# Nanobody mutations against a Halanaerobium PD-(D/E)XK nuclease

The surface this nanobody covered lies toward the C-terminal end of a PD-(D/E)XK nuclease superfamily protein from Halanaerobium. It takes in one face of a helix, a neighboring strand and nearby loops, mixing hydrophobic and charged side chains.

Target sequence: MTEAEMVKICYDKFKVNNNYKNIIREVPFLSRSIDMVLVTHKNEIVSIEFKLKNWKQAIKQALDHKNGADRAYICMPEPPTGFNKLFIEELKERGIGLIEFNPADDAINFIIEAEKNDNRWFPNINSLKDIVNRIANKKIFAI

Starting nanobody (VHH): QVQLVESGGGLVQPGRSLRLSCAASGYNISNLLVAWYRQAPGKQRELVASILSPSFINYADSVKGRFTISRDNGKNTVYLQMNSLKPEDTAVYYCNVKALKYWGQGTQVTVSS

Backbone model:
Amino acid sequence: MTEAEMVKICYDKFKVNNNYKNIIREVPFLSRSIDMVLVTHKNEIVSIEFKLKNWKQAIKQALDHKNGADRAYICMPEPPTGFNKLFIEELKERGIGLIEFNPADDAINFIIEAEKNDNRWFPNINSLKDIVNRIANKKIFAI
Amino acid sequence: QVQLVESGGGLVQPGRSLRLSCAASGYNISNLLVAWYRQAPGKQRELVASILSPSFINYADSVKGRFTISRDNGKNTVYLQMNSLKPEDTAVYYCNVKALKYWGQGTQVTVSS
């Protein structure tokens, strides 16, 4: 299973459950691309970084997301031996959430809740919320 | 180091209530998904209820409206309030912290007249 395959499966599942106002992939932010952004019906911006194995890199990327997102998550398949204990400790320390992907049945489960981020960076233009709103508005009016 | 201790099980008549507790020690479980499972003799272990947050709670269809899962993060404890108990609820009830794959020892619930 590739990272791109996992992203697509999760996208399709999030889309059908109707819990989100919008779901946007590959969102540009701070010279990088966020793999997926969920917009809740309360207009919370939830970022998701997808990784197959490299949880240290996933944390670095999710920390960058916290500059703009209300909540930041990592989505990973659970290893056969379970998640690394240091990974779990780092997630809890940094307030990053965890979504477990099960490749056997394509199930997704939120298993660590992300903390709401009160220290977001808010530039005058091109905030993540502004970028997401522009993308969402184009989709509504385009067809 | 992490210990999950279930308590509150027992023998009760149908229609009565029990409150199960899952107390964690050696680890703070406050933002982790915690679930109650049960296993009756000769049956597979099944999910009963899970809680991630007050707005993220799930119940098995067979217990909806009768059971309530809750957590007290100050006591590092998750509860299962079981009302209107039926003989079909007879099982060993287990607490599980999914992210860590930790399980409690189980507590027996027996509903019999």

Numbering runs sequentially along each chain, without an antibody scheme. On the target, the helix presented Ile88, Glu89 and Lys92, and the strand presented Phe110, Ile111 and Ile112, followed by Glu113 in a loop. The nanobody's CDR1 spanned helix and strand, CDR2 lay along the strand, and CDR3 reached over to the target's Glu78 and Glu100.

All structures and effects described here were computed from models of the interface, and none was measured. Each round was compared with the current lead, initially the starting nanobody.

## Round 1: Ser30Tyr

Ser30Tyr, in CDR1, was predicted to leave binding essentially unchanged. Serine had made no consistent contact with the target, while the tyrosine hydrogen-bonded to the target's Lys92 through its backbone, which requires no aromatic ring. Elsewhere, the binder's Ser53 gained a hydrogen bond to target Glu113 and its Asn31 lost one to Lys92, so gains and losses may have canceled. The mutation was not kept.

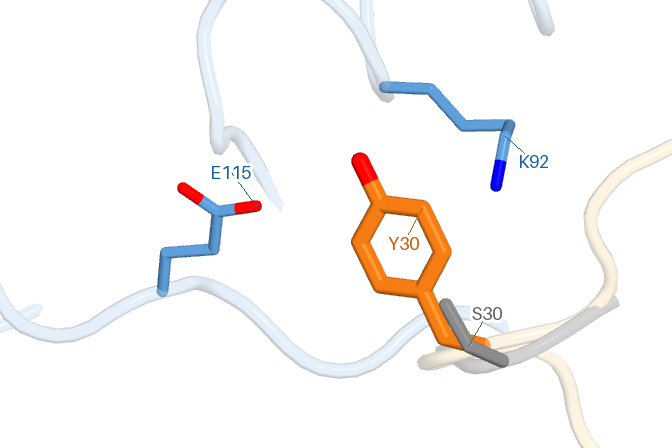
Ser30Tyr near target Lys92 and Glu115, with the old side chain in gray, the new one in orange and target residues in blue. Each close-up shows one of several predicted models, with close polar atoms joined by dashes; the text goes by what most predictions agree on, which may be fewer bonds.

## Round 2: Tyr27Trp and Phe56Tyr

Together, Tyr27Trp in CDR1 and Phe56Tyr in CDR2 had a neutral predicted effect. Tyr27 had rested against the target's Glu89 and Lys92 and hydrogen-bonded to Glu89. Tryptophan gave up that bond but extended the contact to target Ile88. Tyr56 stayed against the target's Phe110 and added a hydrogen bond to its backbone. These may have been even trades, and neither was carried forward.

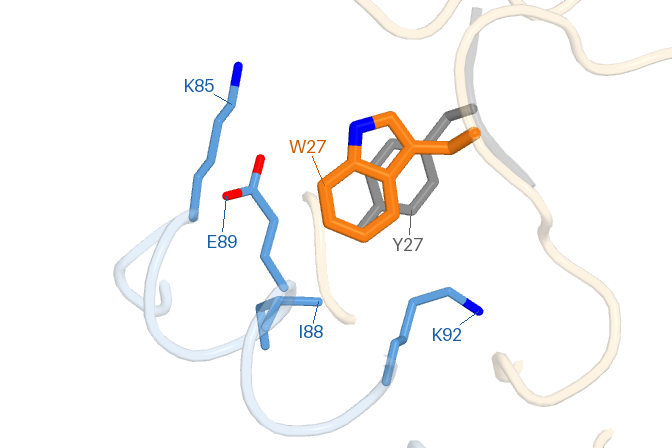
Tyr27Trp with target Lys85, Ile88, Glu89 and Lys92.

## Round 3: Ser30Lys and Leu52Tyr

The combination of Ser30Lys and Leu52Tyr was predicted to destabilize the complex severely. Lys30 made a backbone hydrogen bond to the target's Lys92. In CDR2, Tyr52 retained leucine's contacts with target Phe110 through Glu113 and added a hydrogen bond to target Tyr73. The binder's Asn31 settled against Glu113 but lost its bond to Lys92, and its Phe56 left Phe110.

The larger ring may have crowded CDR2, or the new lysine may have been unwelcome near Lys92's positive charge. The pair could not separate these explanations and was discarded.

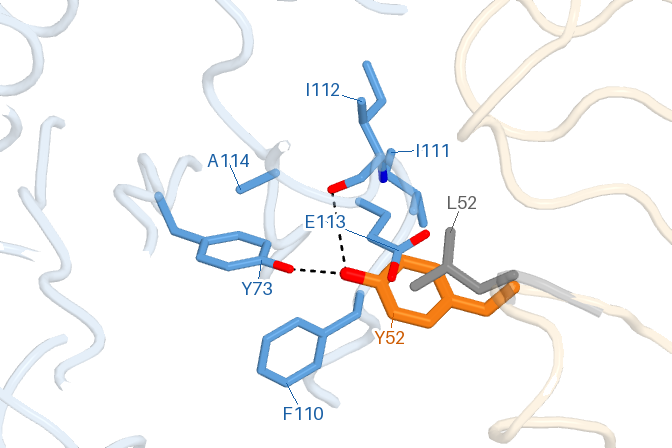
Leu52Tyr with target Tyr73 and the stretch from Phe110 to Ala114.

## Round 4: Ser30Gly

Ser30Gly made no appreciable difference to predicted binding. Neither serine nor glycine engaged the target consistently, suggesting that the serine side chain contributed little. The current lead kept Ser30.

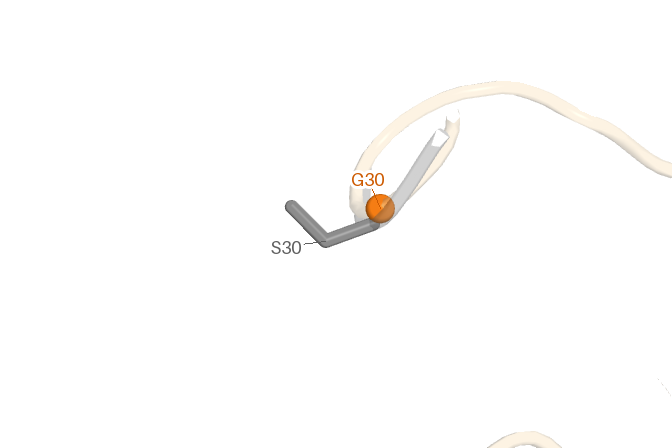
Ser30Gly, with no target residue near enough to be drawn.

## Round 5: Leu52Asn and Phe56Met

Leu52Asn with Phe56Met was predicted to weaken binding. Asn52 hydrogen-bonded to the backbone of the target's Phe110 and still touched Glu113, but lost leucine's nonpolar contacts with Phe110, Ile111 and Ile112. Met56 lay against Phe110, as phenylalanine had. A polar bond was probably poor compensation for uncovering a hydrophobic strand, although the methionine could have contributed. Both mutations were dropped.

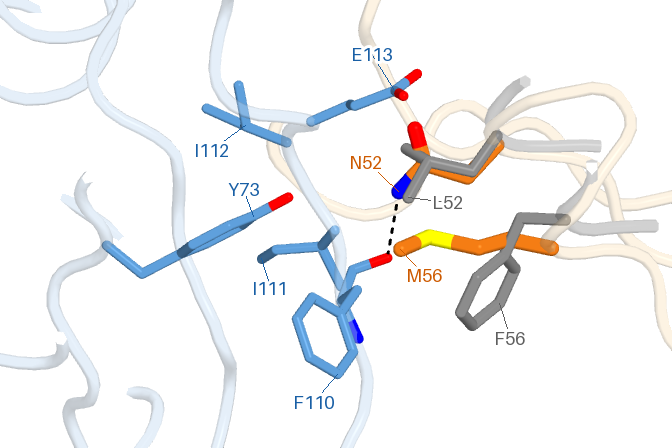
Leu52Asn and Phe56Met with target Tyr73 and Phe110 through Glu113.

## Round 6: Leu52Asp and Ser53Leu

For Leu52Asp and Ser53Leu, the predicted effect was strongly negative. Leu52 had covered the target's strand, while Ser53 had only grazed target Glu113. The variant could not be placed reliably on the target, so its contacts were unknown. A carboxylate facing hydrophobic residues and the acidic Glu113 would plausibly be costly, but the bulkier Leu53 could also have interfered. Neither was retained.

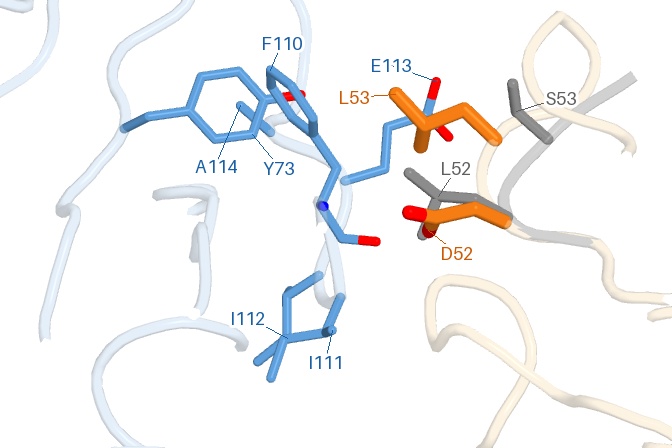
Leu52Asp and Ser53Leu overlaid on the current lead's pose, with target Tyr73 and Phe110 through Ala114.

## Round 7: Ala99Ile

With Ala99Ile in CDR3, the predicted stability of the complex stayed about level. Alanine had touched the target's Ile111 and Ile112. Isoleucine kept Ile111 and reached target Phe83 and Ile88, but lost Ile112, and the binder's Lys101 came away from target Gly82. The longer side chain seemed to shift the contacts without improving the overall fit, and it was not adopted.

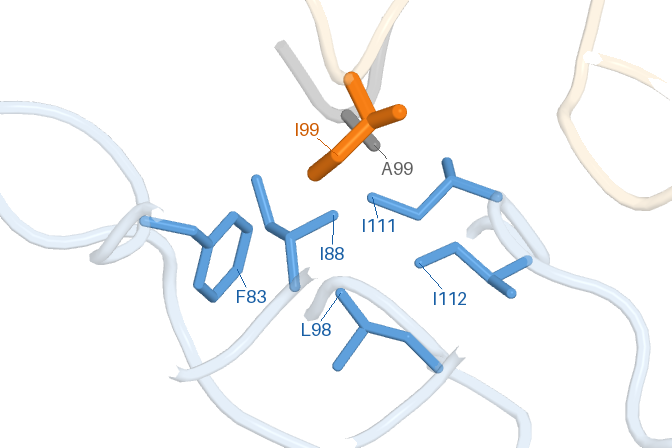
Ala99Ile among target Phe83, Ile88, Leu98, Ile111 and Ile112.

## Round 8: Leu32His

Leu32His, in CDR1, was predicted to destabilize the complex. Both residues sat against the target's Ile112, so the contacts alone did not explain the loss. A flat, polar imidazole was probably a poorer partner for isoleucine than an aliphatic side chain. Leu32 stayed.

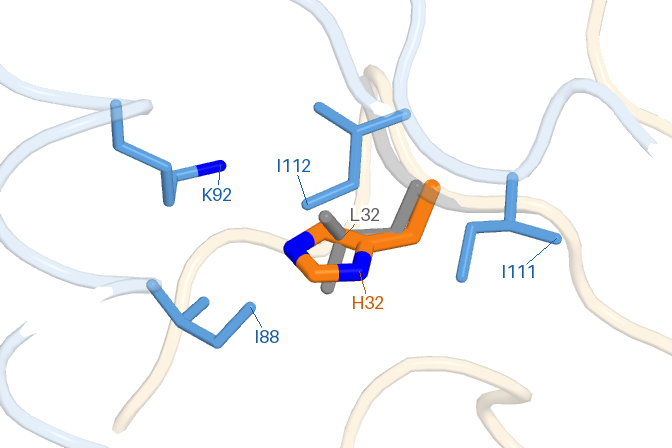
Leu32His with target Ile88, Lys92, Ile111 and Ile112.

## Round 9: Asn28Asp and Phe56Asn

Asn28Asp and Phe56Asn together were predicted to strengthen binding. In CDR1, Asp28 preserved asparagine's backbone hydrogen bond to the target's Lys92. In CDR2, Asn56 only brushed target Phe110, against which phenylalanine had rested.

No new contact accounted for the gain. A negative charge near Lys92 might have helped, though no salt bridge appeared, and neither mutation was tested alone. The result did suggest that an aromatic ring at binder position 56 was dispensable. This variant became the current lead.

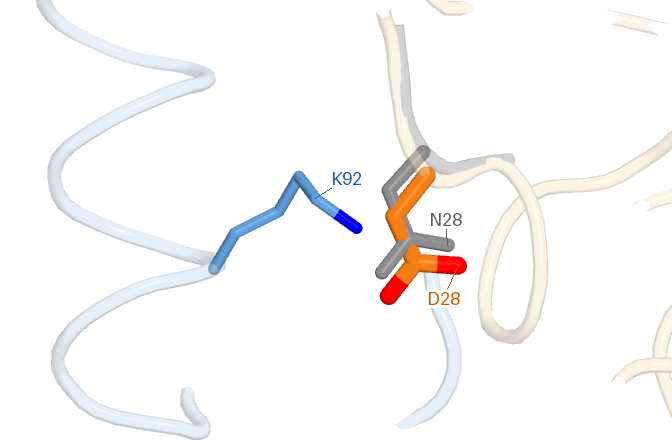
Asn28Asp beside target Lys92.

## Round 10: Asn31Gly

Asn31Gly, in CDR1, had little predicted effect on binding. Glycine lost asparagine's hydrogen bond to the target's Lys92 but preserved the backbone-to-backbone bond with target Glu113. The Lys92 bond was apparently worth little, as is common for polar contacts that compete with water. The mutation was not kept.

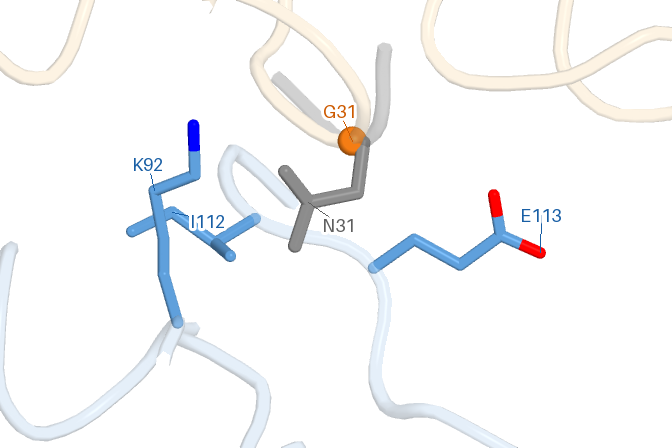
Asn31Gly with target Lys92, Ile112 and Glu113.

## Round 11: Leu33Gly

A large drop in predicted binding strength followed Leu33Gly in CDR1. The backbone-to-backbone hydrogen bond with the target's Ile111 survived, but leucine's side-chain contact with that residue disappeared. Losing this hydrophobic cover was the likely cause, perhaps compounded by glycine's flexibility. The current lead kept its leucine.

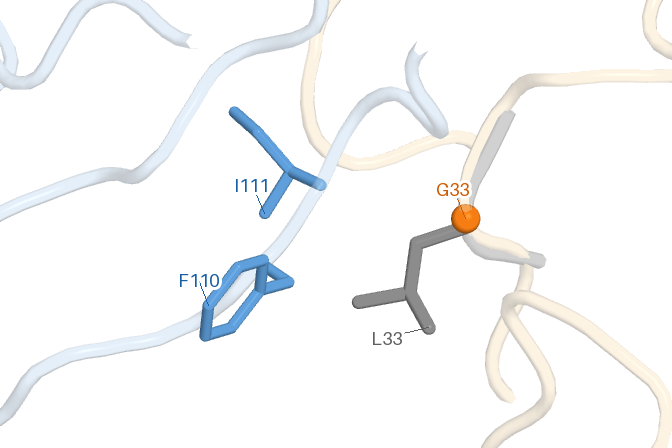
Leu33Gly beside target Phe110 and Ile111.

## Round 12: Lys98Arg

Lys98Arg, in CDR3, was predicted neither to strengthen nor to weaken binding appreciably. Like lysine, arginine formed a salt bridge with the target's Glu100 and lay against target Ile111. Both offer a positive charge on a long, partly nonpolar arm, which probably made them interchangeable. Lysine was retained.

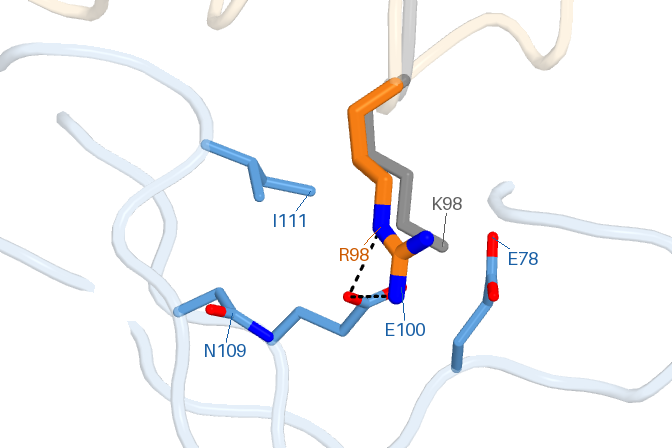
Lys98Arg with target Glu78, Glu100, Asn109 and Ile111.

## Round 13: Asn31Thr

The predicted effect of Asn31Thr was negligible. Like glycine, threonine lost the hydrogen bond to the target's Lys92 while maintaining the backbone pairing with target Glu113. This supported the idea that binder position 31 contributed mainly through its main chain. Asn31 remained.

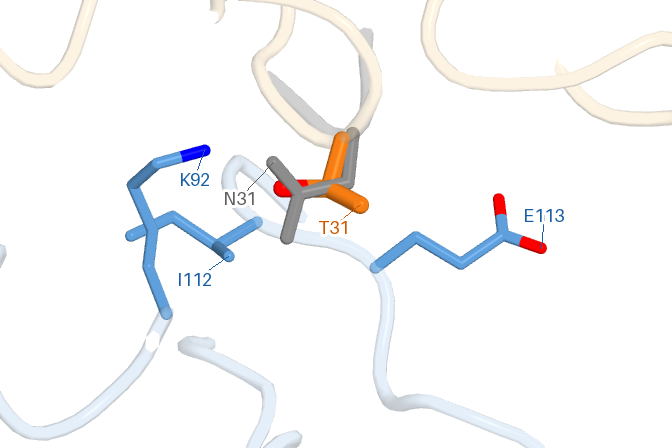
Asn31Thr with target Lys92, Ile112 and Glu113.

## Round 14: Leu32Ile

Leu32Ile was predicted to weaken binding. Isoleucine still touched the target's Ile112, but the surrounding contacts shifted. The binder's Tyr27, Lys98 and Ala99 lost their nonpolar contacts with target Lys92, Ile111 and Ile112, respectively. Meanwhile, binder Ser53 hydrogen-bonded to target Glu113, Ala99 paired with the backbone of target Phe83, and binder Leu100 met target Lys85.

Since histidine had also fared poorly here, the site seemed to need leucine's shape as well as its hydrophobicity. The mutation was rejected.

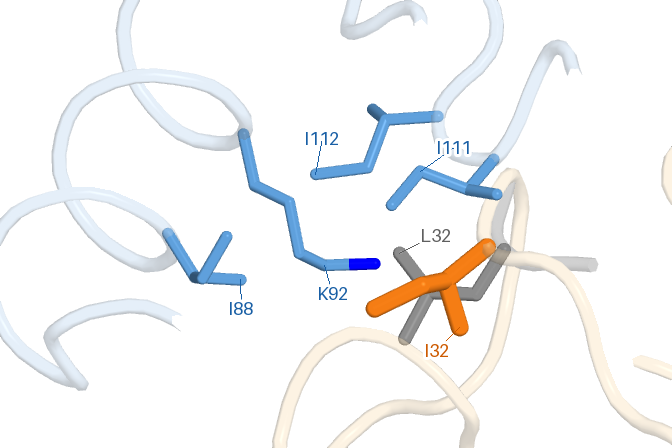
Leu32Ile with target Ile88, Lys92, Ile111 and Ile112.

## Round 15: Ala99Val

Ala99Val was predicted to stabilize the complex. In the current lead, alanine touched only the target's Ile112, whereas valine also reached target Ile88 and Ile111, bridging helix and strand. Unlike isoleucine in round 7, it added Ile88 without giving up Ile112. That suggested a space suited to modest extra bulk, although the two were tested on different leads. Valine was carried forward.

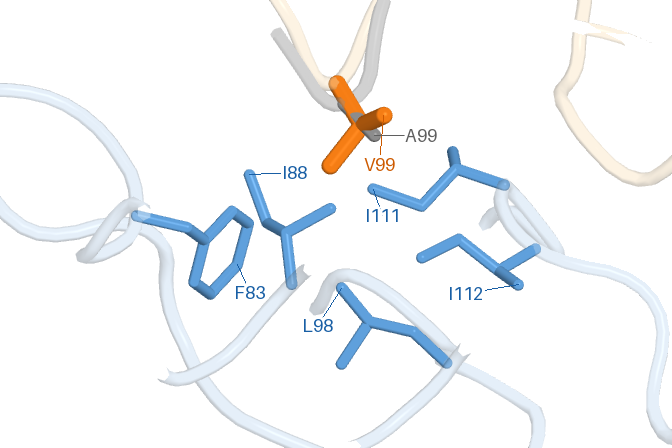
Ala99Val among target Phe83, Ile88, Leu98, Ile111 and Ile112.

## The resulting nanobody

The best design overall carried Asn28Asp, Phe56Asn and Ala99Val. It was predicted to bind more strongly than the starting nanobody, with a confidently modeled interface.

Final sequence: QVQLVESGGGLVQPGRSLRLSCAASGYDISNLLVAWYRQAPGKQRELVASILSPSNINYADSVKGRFTISRDNGKNTVYLQMNSLKPEDTAVYYCNVKVLKYWGQGTQVTVSS

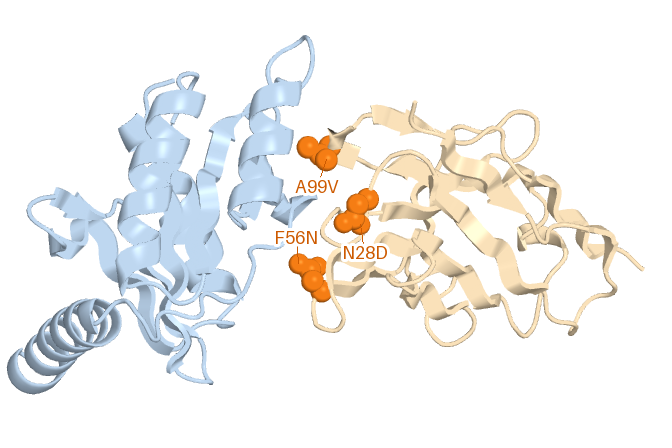
The final complex, with the target in pale blue, the binder in pale orange and side chains that differ from the start as orange spheres.

## What this target wants from a binder

The predictions favored well-fitted aliphatic side chains over the target's Phe110, Ile111, Ile112 and Ile88. On the binder, that meant leucine at 32 and 33 and valine at 99. Leucine also looked preferable at 52, although its replacements always came with a second mutation. Backbone hydrogen bonds from binder positions 31 and 33 aligned CDR1 with the target's Glu113 and Ile111.

Around this core, the models retained an aromatic residue at binder position 27 against the helix, the binder's Leu100 against target Ile88, and salt bridges from binder positions 98 and 101 to target Glu100 and Glu78. Lysine or arginine served at 98, while 100 and 101 were never varied. Asp28 and Asn56 were favored as a pair, and positions 30 and 31 tolerated several side chains.

The predictions argued against removing the side chain at 33, reshaping it at 32, and probably placing polar, charged or bulky residues at 52. Added hydrogen bonds did not rescue variants that disturbed this hydrophobic fit.